# Editing a minibinder against a putative T7SS secretion signal domain protein

The binder covers a long, mostly helical surface of its target, a putative T7SS secretion signal domain-containing protein from Micrococcales. Leucines, valines and alanines run along this surface, flanked by arginines, histidines and glutamates.

Target sequence: MTAGGDPEAIRQHARRLRATAEEVARTGDRVRAGSGVEWVGVAADRYRERLAEHAQRVAAARDELLGTAAALERLADELEARQAAIRRAMQFVEDRLDDARRTVGRLGDLADDVLSGAERAARDAARGVLGTVAGGLPTPGSPDWSSVADRIGRIG

Starting binder, 66 residues in two helices: MKEKLKKLEKKLKKLLKELIKEYKEFKEDFKEAKGEFKKDAEEFLKKSIKDIKEYIKFLKELKKEV

Computed backbone of the complex, before any changes:
Amino acid sequence: MTAGGDPEAIRQHARRLRATAEEVARTGDRVRAGSGVEWVGVAADRYRERLAEHAQRVAAARDELLGTAAALERLADELEARQAAIRRAMQFVEDRLDDARRTVGRLGDLADDVLSGAERAARDAARGVLGTVAGGLPTPGSPDWSSVADRIGRIG
Amino acid sequence: MKEKLKKLEKKLKKLLKELIKEYKEFKEDFKEAKGEFKKDAEEFLKKSIKDIKEYIKFLKELKKEV
């Protein structure tokens, strides 16, 4: 399973939400302008009260849209951080696998009695690293790369 | 991540219901009123309702990806 989603697409939608909130603010201005209209008769106070109620509800809708946009921006940041962490884990694992393959290529065919203690430890660690992926590598972008990276990091 | 998206979707669905109600009440309260405030407010409320429906659809699709 990959850490899907596109942070920039989410940020684009947050920008559209903020633009919608701006238009809603202009609606509030127009509703308030209705209070300047000359209302006559016994219903005038009632119309002004209804205008104020509508203006308050429009203002609340604007605030909710802005709060939603901010939440989407935080979500985009979180998703981007998760994707970056997965990319770092993939790079770490690939680097450790390359090193392990070189070590096994250099030392793997030599008998234990011709290797130093340090060389035997390096070969054993390299074999351990290769063993962590014997069942295959995770799909690119998968969170499973972090688990593999953690297991490799404990070797040595 | 899915729980945060579900919470945002729920908030937008609630706002959508409230704005549809506001649009209907505004139209009824001011059906005989004159002025640009009425026309502009109705137009923006309709646009906001449409936009929020699109944002809810986006959140539903994003939930499938994460």
């Amino acid at each position: 399973m990959t850490a899907g989603g596109d942070p920039e697409a989410i940020r684009q939608h947050a920008r559209r939400l903020r633009a919608t909130a701006e238009e809603v603010a202009r609606t509030g201005d127009r509703v308030r302008a209705g209070s300047g209209v000359e209302w006559v008769g016994v219903a005038a106070d009632r119309y002004r009260e209804r205008l104020a109620e509508h203006a308050q509800r429009v203002a609340a809708a604007r605030d909710e849209l802005l709060g939603t946009a901010a939440a989407l921006e935080r979500l985009a940041d979180e998703l981007e951080a998760r994707q970056a962490a997965i990319r770092r884990a993939m790079q770490f694992v690939e680097d450790r696998l390359d090193d392990a393959r070189r070590t096994v290529g250099r030392l793997g065919d030599l008998a234990d009695d011709v290797l130093s203690g340090a060389e035997r430890a390096a070969r054993d660690a390299a074999r351990g690293v290769l063993g962590t992926v014997a069942g295959g590598l995770p799909t690119p972008g998968s969170p499973d790369w972090s688990s593999v990276a953690d297991r490799i990091g404990r070797i040595g | 991540m899915k729980e945060k998206l579900k919470k945002l979707e729920k908030k937008l669905k609630k706002l959508l219901k409230e704005l549809i109600k506001e649009y209907k009440e505004f139209k009824e309260d001011f059906k005989e009123a004159k002025g640009e405030f009425k026309k502009d407010a109705e137009e923006f409320l309709k646009k906001s309702i449409k936009d929020i429906k699109e944002y809810i659809k986006f959140l539903k699709e994003l939930k499938k990806e994460v």

All structures and outcomes here come from computation, and none was measured in an experiment. Each design is made from, and compared with, the parent, meaning the best design so far.

## Design 1: L5R, E22D, E65S

Q: Binder L5 packs on target L75, E22 pairs with target R57 and hydrogen-bonds to H54, and E65 grazes the target's N-terminus. Is it true that L5R, E22D and E65S would leave predicted binding unaffected?

A: No, predicted binding drops, and the parent stays. The model cannot place the binder reliably. A charge beside target L75 or a shorter acid at position 22 could be responsible, but the edits cannot be separated.

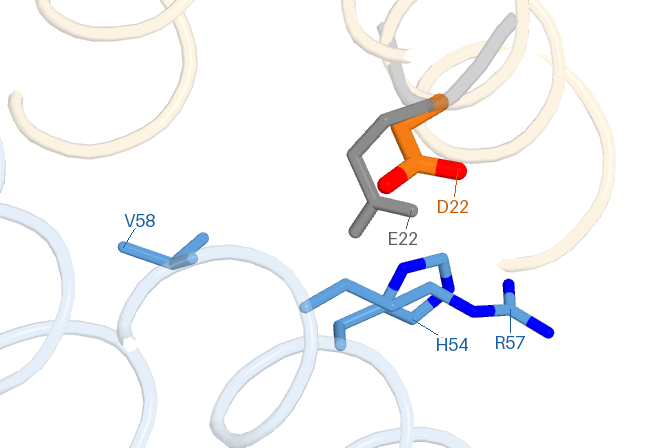
E22D near target H54, R57 and V58, with the variant laid onto the parent's pose (old side chain gray, new one orange, target residues blue). These views use one predicted model apiece and draw its polar contacts as dashes; the description keeps to bonds found in a majority of the models.

## Design 2: M1L

Q: Binder M1 rests on target L75, E78 and L79. Does M1L make a better binder?

A: No, a worse one by prediction, so the edit is dropped. No dependable pose emerges. Branched leucine may fit less well than flexible methionine, but there are no contacts to confirm this.

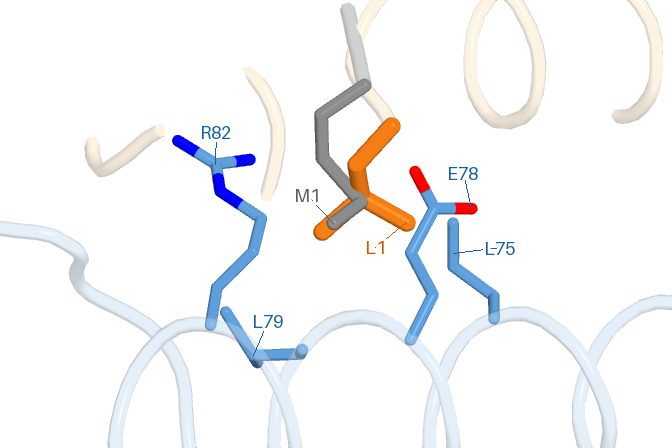
M1L near target L75, E78 and L79, with the variant laid onto the parent's pose.

## Design 3: Y55E

Q: Binder Y55 packs on target R16 and L17 and hydrogen-bonds to T20 and the R16 backbone. Does Y55E make a weaker binder?

A: No, a much stronger one is predicted, and it becomes the parent. E55 still packs on target R16 and L17, and now also lies against H13 and hydrogen-bonds to it. Glutamate probably suits this histidine and arginine patch by offering a negative, hydrogen-bonding tip on a stem that can still pack.

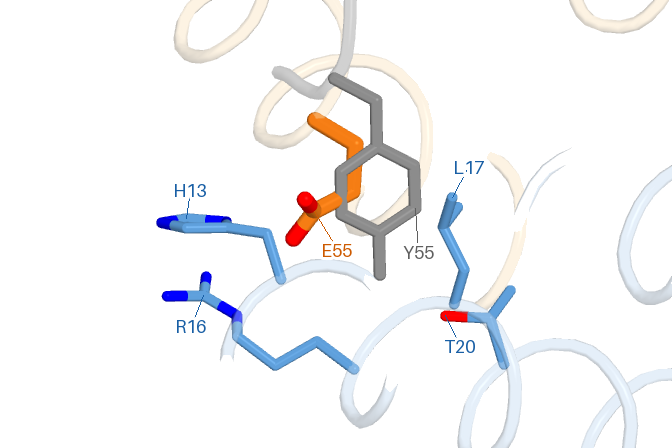
Y55E with target H13, R16, L17 and T20.

## Design 4: L15K

Q: Binder L15 packs on target A61, E64 and L65. In the model, does L15K tighten or loosen the complex?

A: It loosens the modelled complex greatly, leaving no trustworthy pose, and the parent stays. The likely cost is burying a charge against target A61 and L65, which nearby E64 apparently cannot offset.

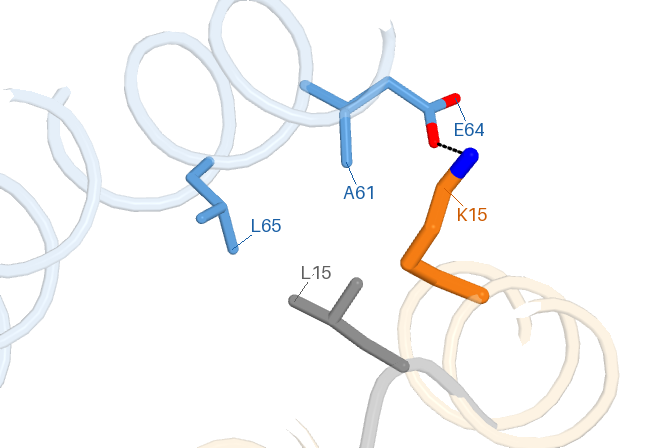
L15K with target A61, E64 and L65.

## Design 5: V66I

Q: The binder's last residue, V66, only brushes target G4. Is it true that V66I would leave predicted binding unaffected?

A: Yes, essentially unaffected, and the edit is not kept. I66 skims target G4 and L79, probably too lightly for an extra carbon to matter.

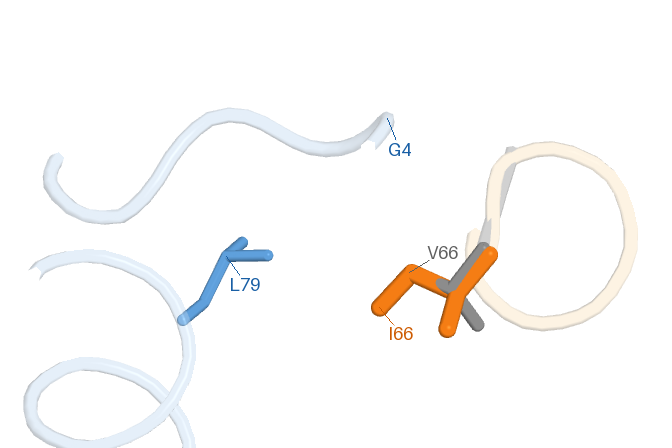
V66I with target G4 and L79.

## Design 6: F44D

Q: Binder F44 lies on target R26, T27 and R30. Does F44D make a better binder?

A: No, it is predicted to be about the same, and F44 stays. D44 touches target T27 and forms a salt bridge with R30. The charge pair may make up for the lost ring packing.

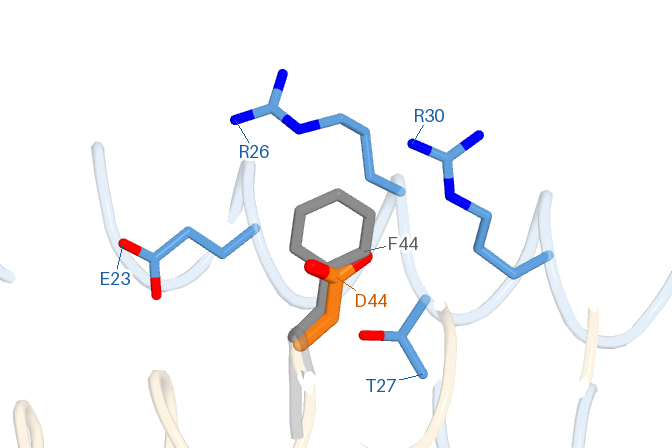
F44D with target R26, T27 and R30.

## Design 7: E22I, D29E, F58Y

Q: Binder E22 contacts target H54, R57 and V58, D29 contacts target R50 and H54, and F58 packs on target I10 and H13. Do E22I, D29E and F58Y make a weaker binder?

A: No, a stronger one in the prediction, and all three edits pass into the new parent. I22 packs on target R57 and V58. The longer E29 forms a salt bridge with target R50 and keeps the hydrogen bond to H54, while Y58 adds a hydrogen bond to the target's I10 backbone. Binder E18 and E25 also gain salt bridges, to target R57 and R50 respectively. Better charge pairing may contribute, but no single edit can be credited.

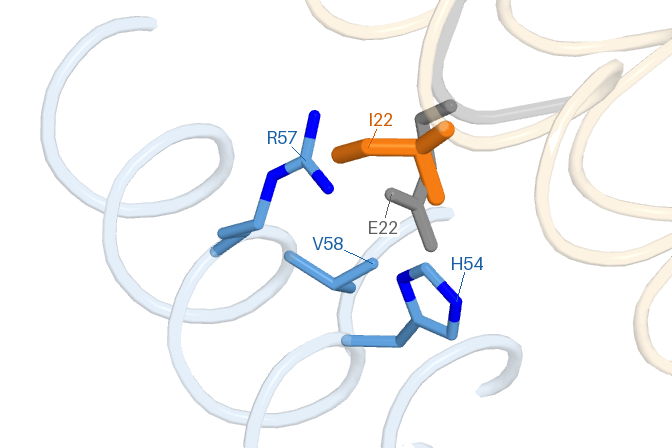
E22I with target H54, R57 and V58.

## Design 8: M1L, I22E, F37Y

Q: Binder M1 touches target L75, E78 and L79, I22 touches target R57 and V58, and F37 sits among target A33, G34, V37 and W39. In the model, do M1L, I22E and F37Y tighten or loosen the complex?

A: They loosen the modelled complex greatly and are discarded. L1 holds only target L75, E22 turns to target R50 and H54, and Y37 leaves target W39 to lie on G34 and S35. Nonpolar packing thins at each site, which may explain the loss. M1L already fared worse alone, but its share here is unknown.

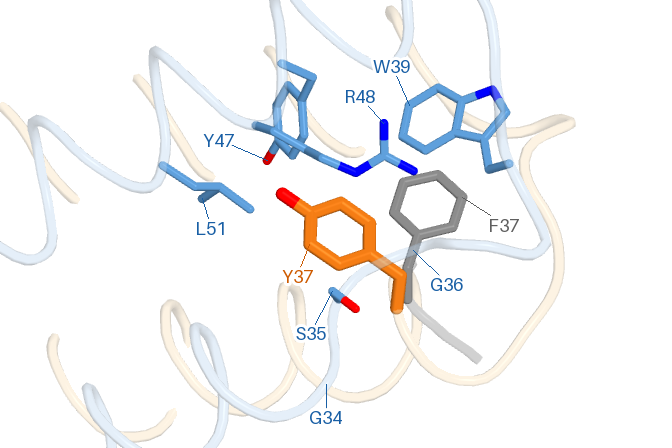
F37Y near target G34, S35 and W39, with the old binder laid onto the new pose.

## Design 9: E18K

Q: Binder E18 forms a salt bridge with target R57. Is it true that E18K would leave predicted binding unaffected?

A: Yes, essentially unaffected, so the parent stays. K18 pairs with target E64 instead. With oppositely charged partners within reach, this position seems able to use either charge.

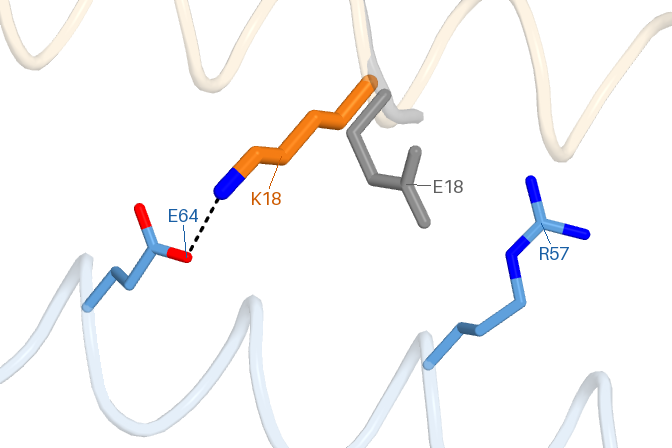
E18K with target R57 and E64.

## Design 10: L8I

Q: Binder L8 packs on target T68, A71 and L72. Does L8I make a better binder?

A: No, it is no different in the prediction, and L8 stays. I8 loses target T68 but keeps A71 and L72, suggesting that either isomer covers this nonpolar patch adequately.

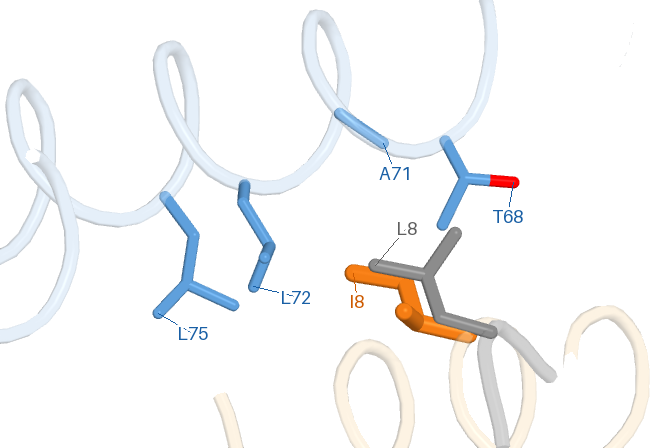
L8I with target T68, A71 and L72.

## Design 11: L15F, L19F, A33L

Q: Binder L15 touches target A61, E64 and L65, L19 touches target A61, and the binder's loop residue A33 touches target W39. Do L15F, L19F and A33L make a weaker binder?

A: Yes, far weaker by prediction, and none is kept. F15 retains the leucine's partners and F19 adds target V24, but L33 makes no lasting contact. Binder I22 also loses target V58. Extra bulk may disturb how the helix sits, though any of the edits could be the cause.

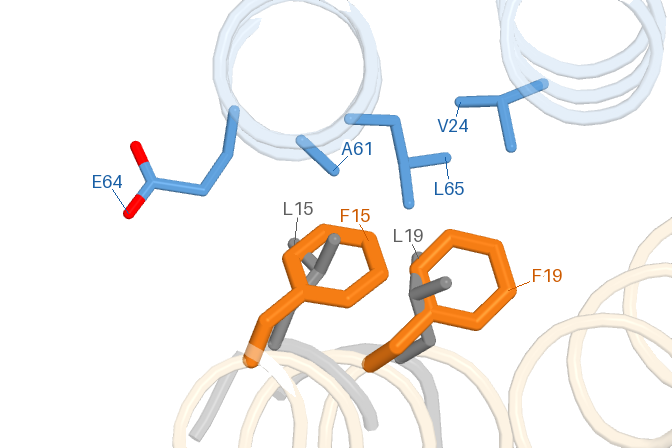
L15F and L19F with target V24, A61, E64 and L65.

## Design 12: F37W, K47G, Y58F

Q: Binder F37 packs around target G34 and W39, K47 leans on target E23, and Y58 packs on target I10 and H13 with a hydrogen bond to the I10 backbone. In the model, do F37W, K47G and Y58F tighten or loosen the complex?

A: Neither; the modelled complex is about as tight, and the parent stays. W37 extends to target R30 and L51, G47 hardly meets target E23, and F58 packs without the hydrogen bond. Either each change matters little or their effects cancel.

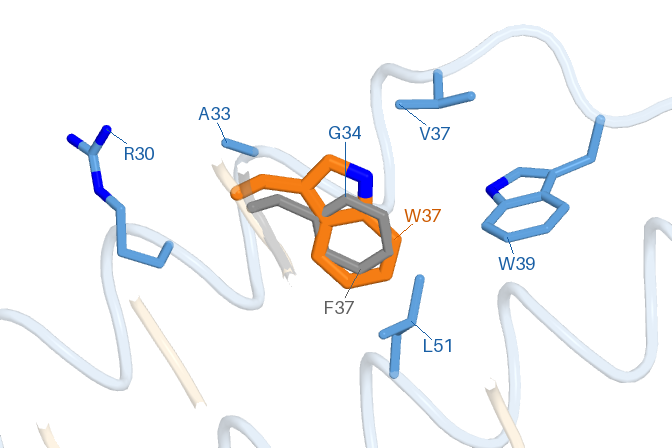
F37W with target R30, G34, W39 and L51.

## Design 13: D40E

Q: Binder D40 rests against target R30. Is it true that D40E would leave predicted binding unaffected?

A: Yes, essentially unaffected, and D40 stays. The longer E40 forms a salt bridge with target R30, but such pairs often yield little when they compete with water.

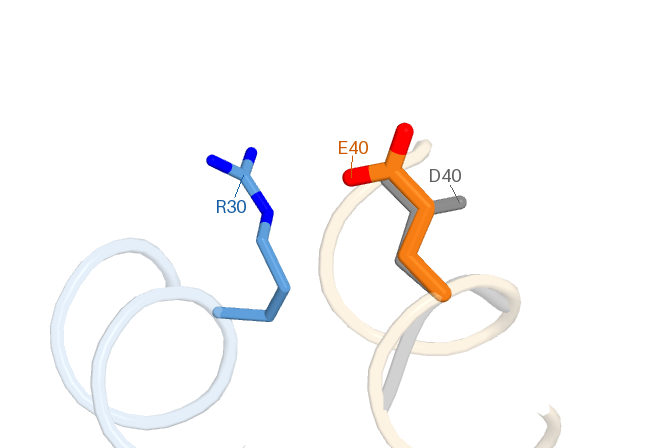
D40E with target R30.

## Design 14: L15I

Q: Binder L15 lies against target A61, E64 and L65. Does L15I make a better binder?

A: No, the prediction is about the same, and the edit is set aside. I15 gives up target A61 but keeps E64 and L65. Being uncharged and the size of leucine, it presumably disturbs little.

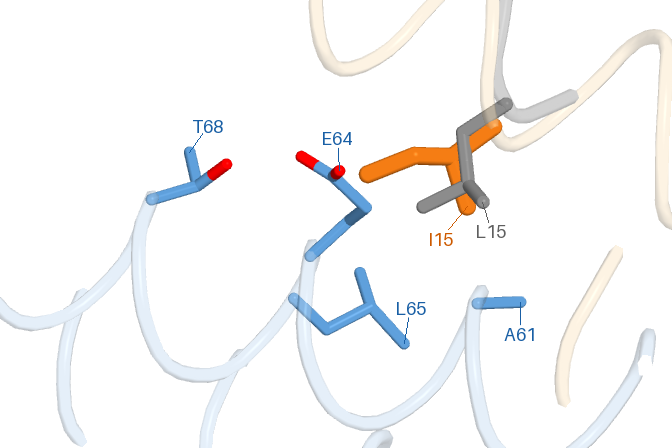
L15I with target A61, E64 and L65.

## Design 15: F37W, D40E, L45I

Q: Binder F37 nestles by target G34 and W39, D40 touches target R30, and L45 touches target T27. Do F37W, D40E and L45I make a weaker binder?

A: No, predicted binding is about unchanged, and the parent stays. W37 adds target L51, E40 pairs with target R30, and the backbone of I45 hydrogen-bonds to target T27. The contacts do not explain why these additions bring no gain.

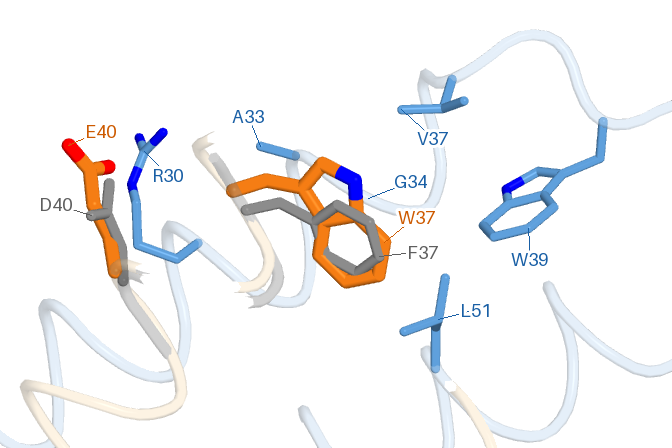
F37W and D40E with target R30, G34, W39 and L51.

## Design 16: E55V

Q: Binder E55 hydrogen-bonds to target H13 and packs on H13, R16 and L17. In the model, does E55V tighten or loosen the complex?

A: It loosens the modelled complex greatly, and E55 stays. The pose shifts, V55 lands on target L65, and binder M1 and K4 both lose target E78. Valine is short and cannot hydrogen-bond through its side chain, so it probably fails to hold the binder in register as glutamate does.

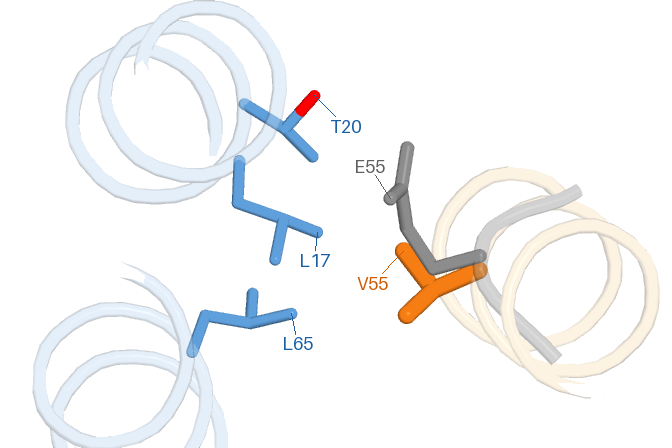
E55V near target L17, T20 and L65, with the old binder laid onto the new pose.

## Design 17: I22Y, F37W, F44H

Q: Binder I22 packs on target R57 and V58, F37 on the target stretch from A33 to W39, and F44 on target R26, T27 and R30. Is it true that I22Y, F37W and F44H would leave predicted binding unaffected?

A: Yes, essentially unaffected, so none is carried forward. Y22 adds a hydrogen bond to target H54, and H44 one to target E23. W37 leaves target W39 and hydrogen-bonds to the G34 backbone. Binder E18 and E25 lose their salt bridges to target R57 and R50 respectively, which may offset the gains.

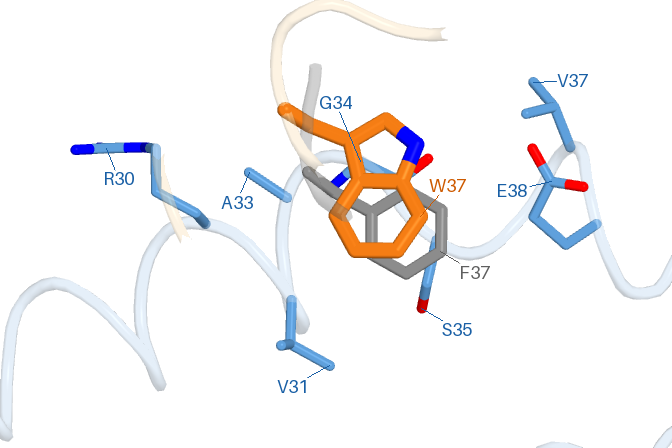
F37W with target V31, G34 and S35.

## Design 18: L15G

Q: Binder L15 covers target A61, E64 and L65. Does L15G make a better binder?

A: No, it is predicted to be no different, and the parent stays. G15 has no steady contact with the target, so the leucine's packing appears dispensable in the model. This suggests that L15K suffers from what lysine brings, more than from the loss of leucine.

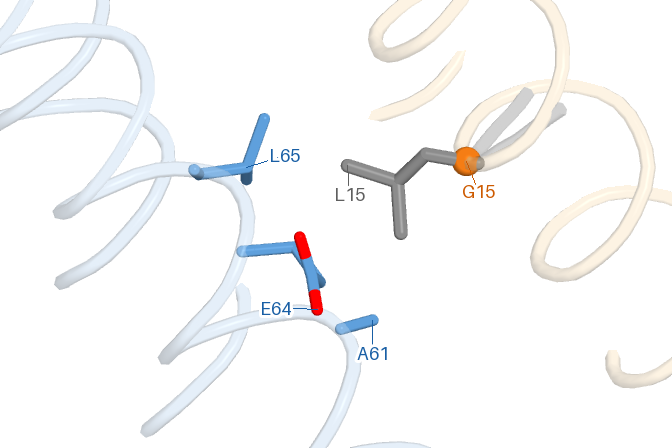
L15G with target A61, E64 and L65.

## The resulting binder

The best overall is design 7, which carries Y55E, E22I, D29E and F58Y. It is predicted to bind far better than the start, and its interface is modelled with confidence.

Final sequence: MKEKLKKLEKKLKKLLKELIKIYKEFKEEFKEAKGEFKKDAEEFLKKSIKDIKEEIKYLKELKKEV

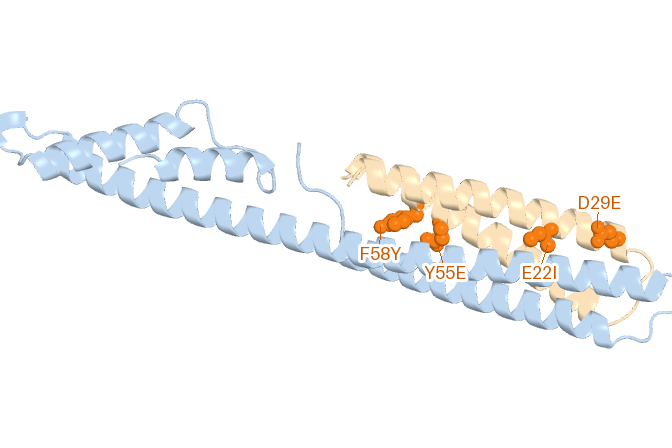
The whole final complex, with the target pale blue, the binder pale orange and the side chains that differ from the start as orange spheres.

## What this target wants from a binder

Most clearly, the predictions favor glutamate at binder position 55, facing target H13, R16 and L17. Tyrosine and valine both do much worse there.

Along the first helix, they favor methionine at position 1, with nonpolar residues at 5 and 8 covering target A71, L72 and L75. Binder I22 on target V58, E29 beside target R50 and H54, and Y58 on target I10 are favored as a set. Binder F30 and F37 pack around target W39, although F30 is never edited and tryptophan is tolerated at 37 alongside other edits.

Binder positions 18, 40, 44 and 66 accept the alternatives tried, and new salt bridges there bring no predicted gain. Position 15 accepts leucine, isoleucine or even glycine, but lysine is best avoided. So are leucine at position 1 and, with less certainty about the cause, the bulky combination of L15F, L19F and A33L.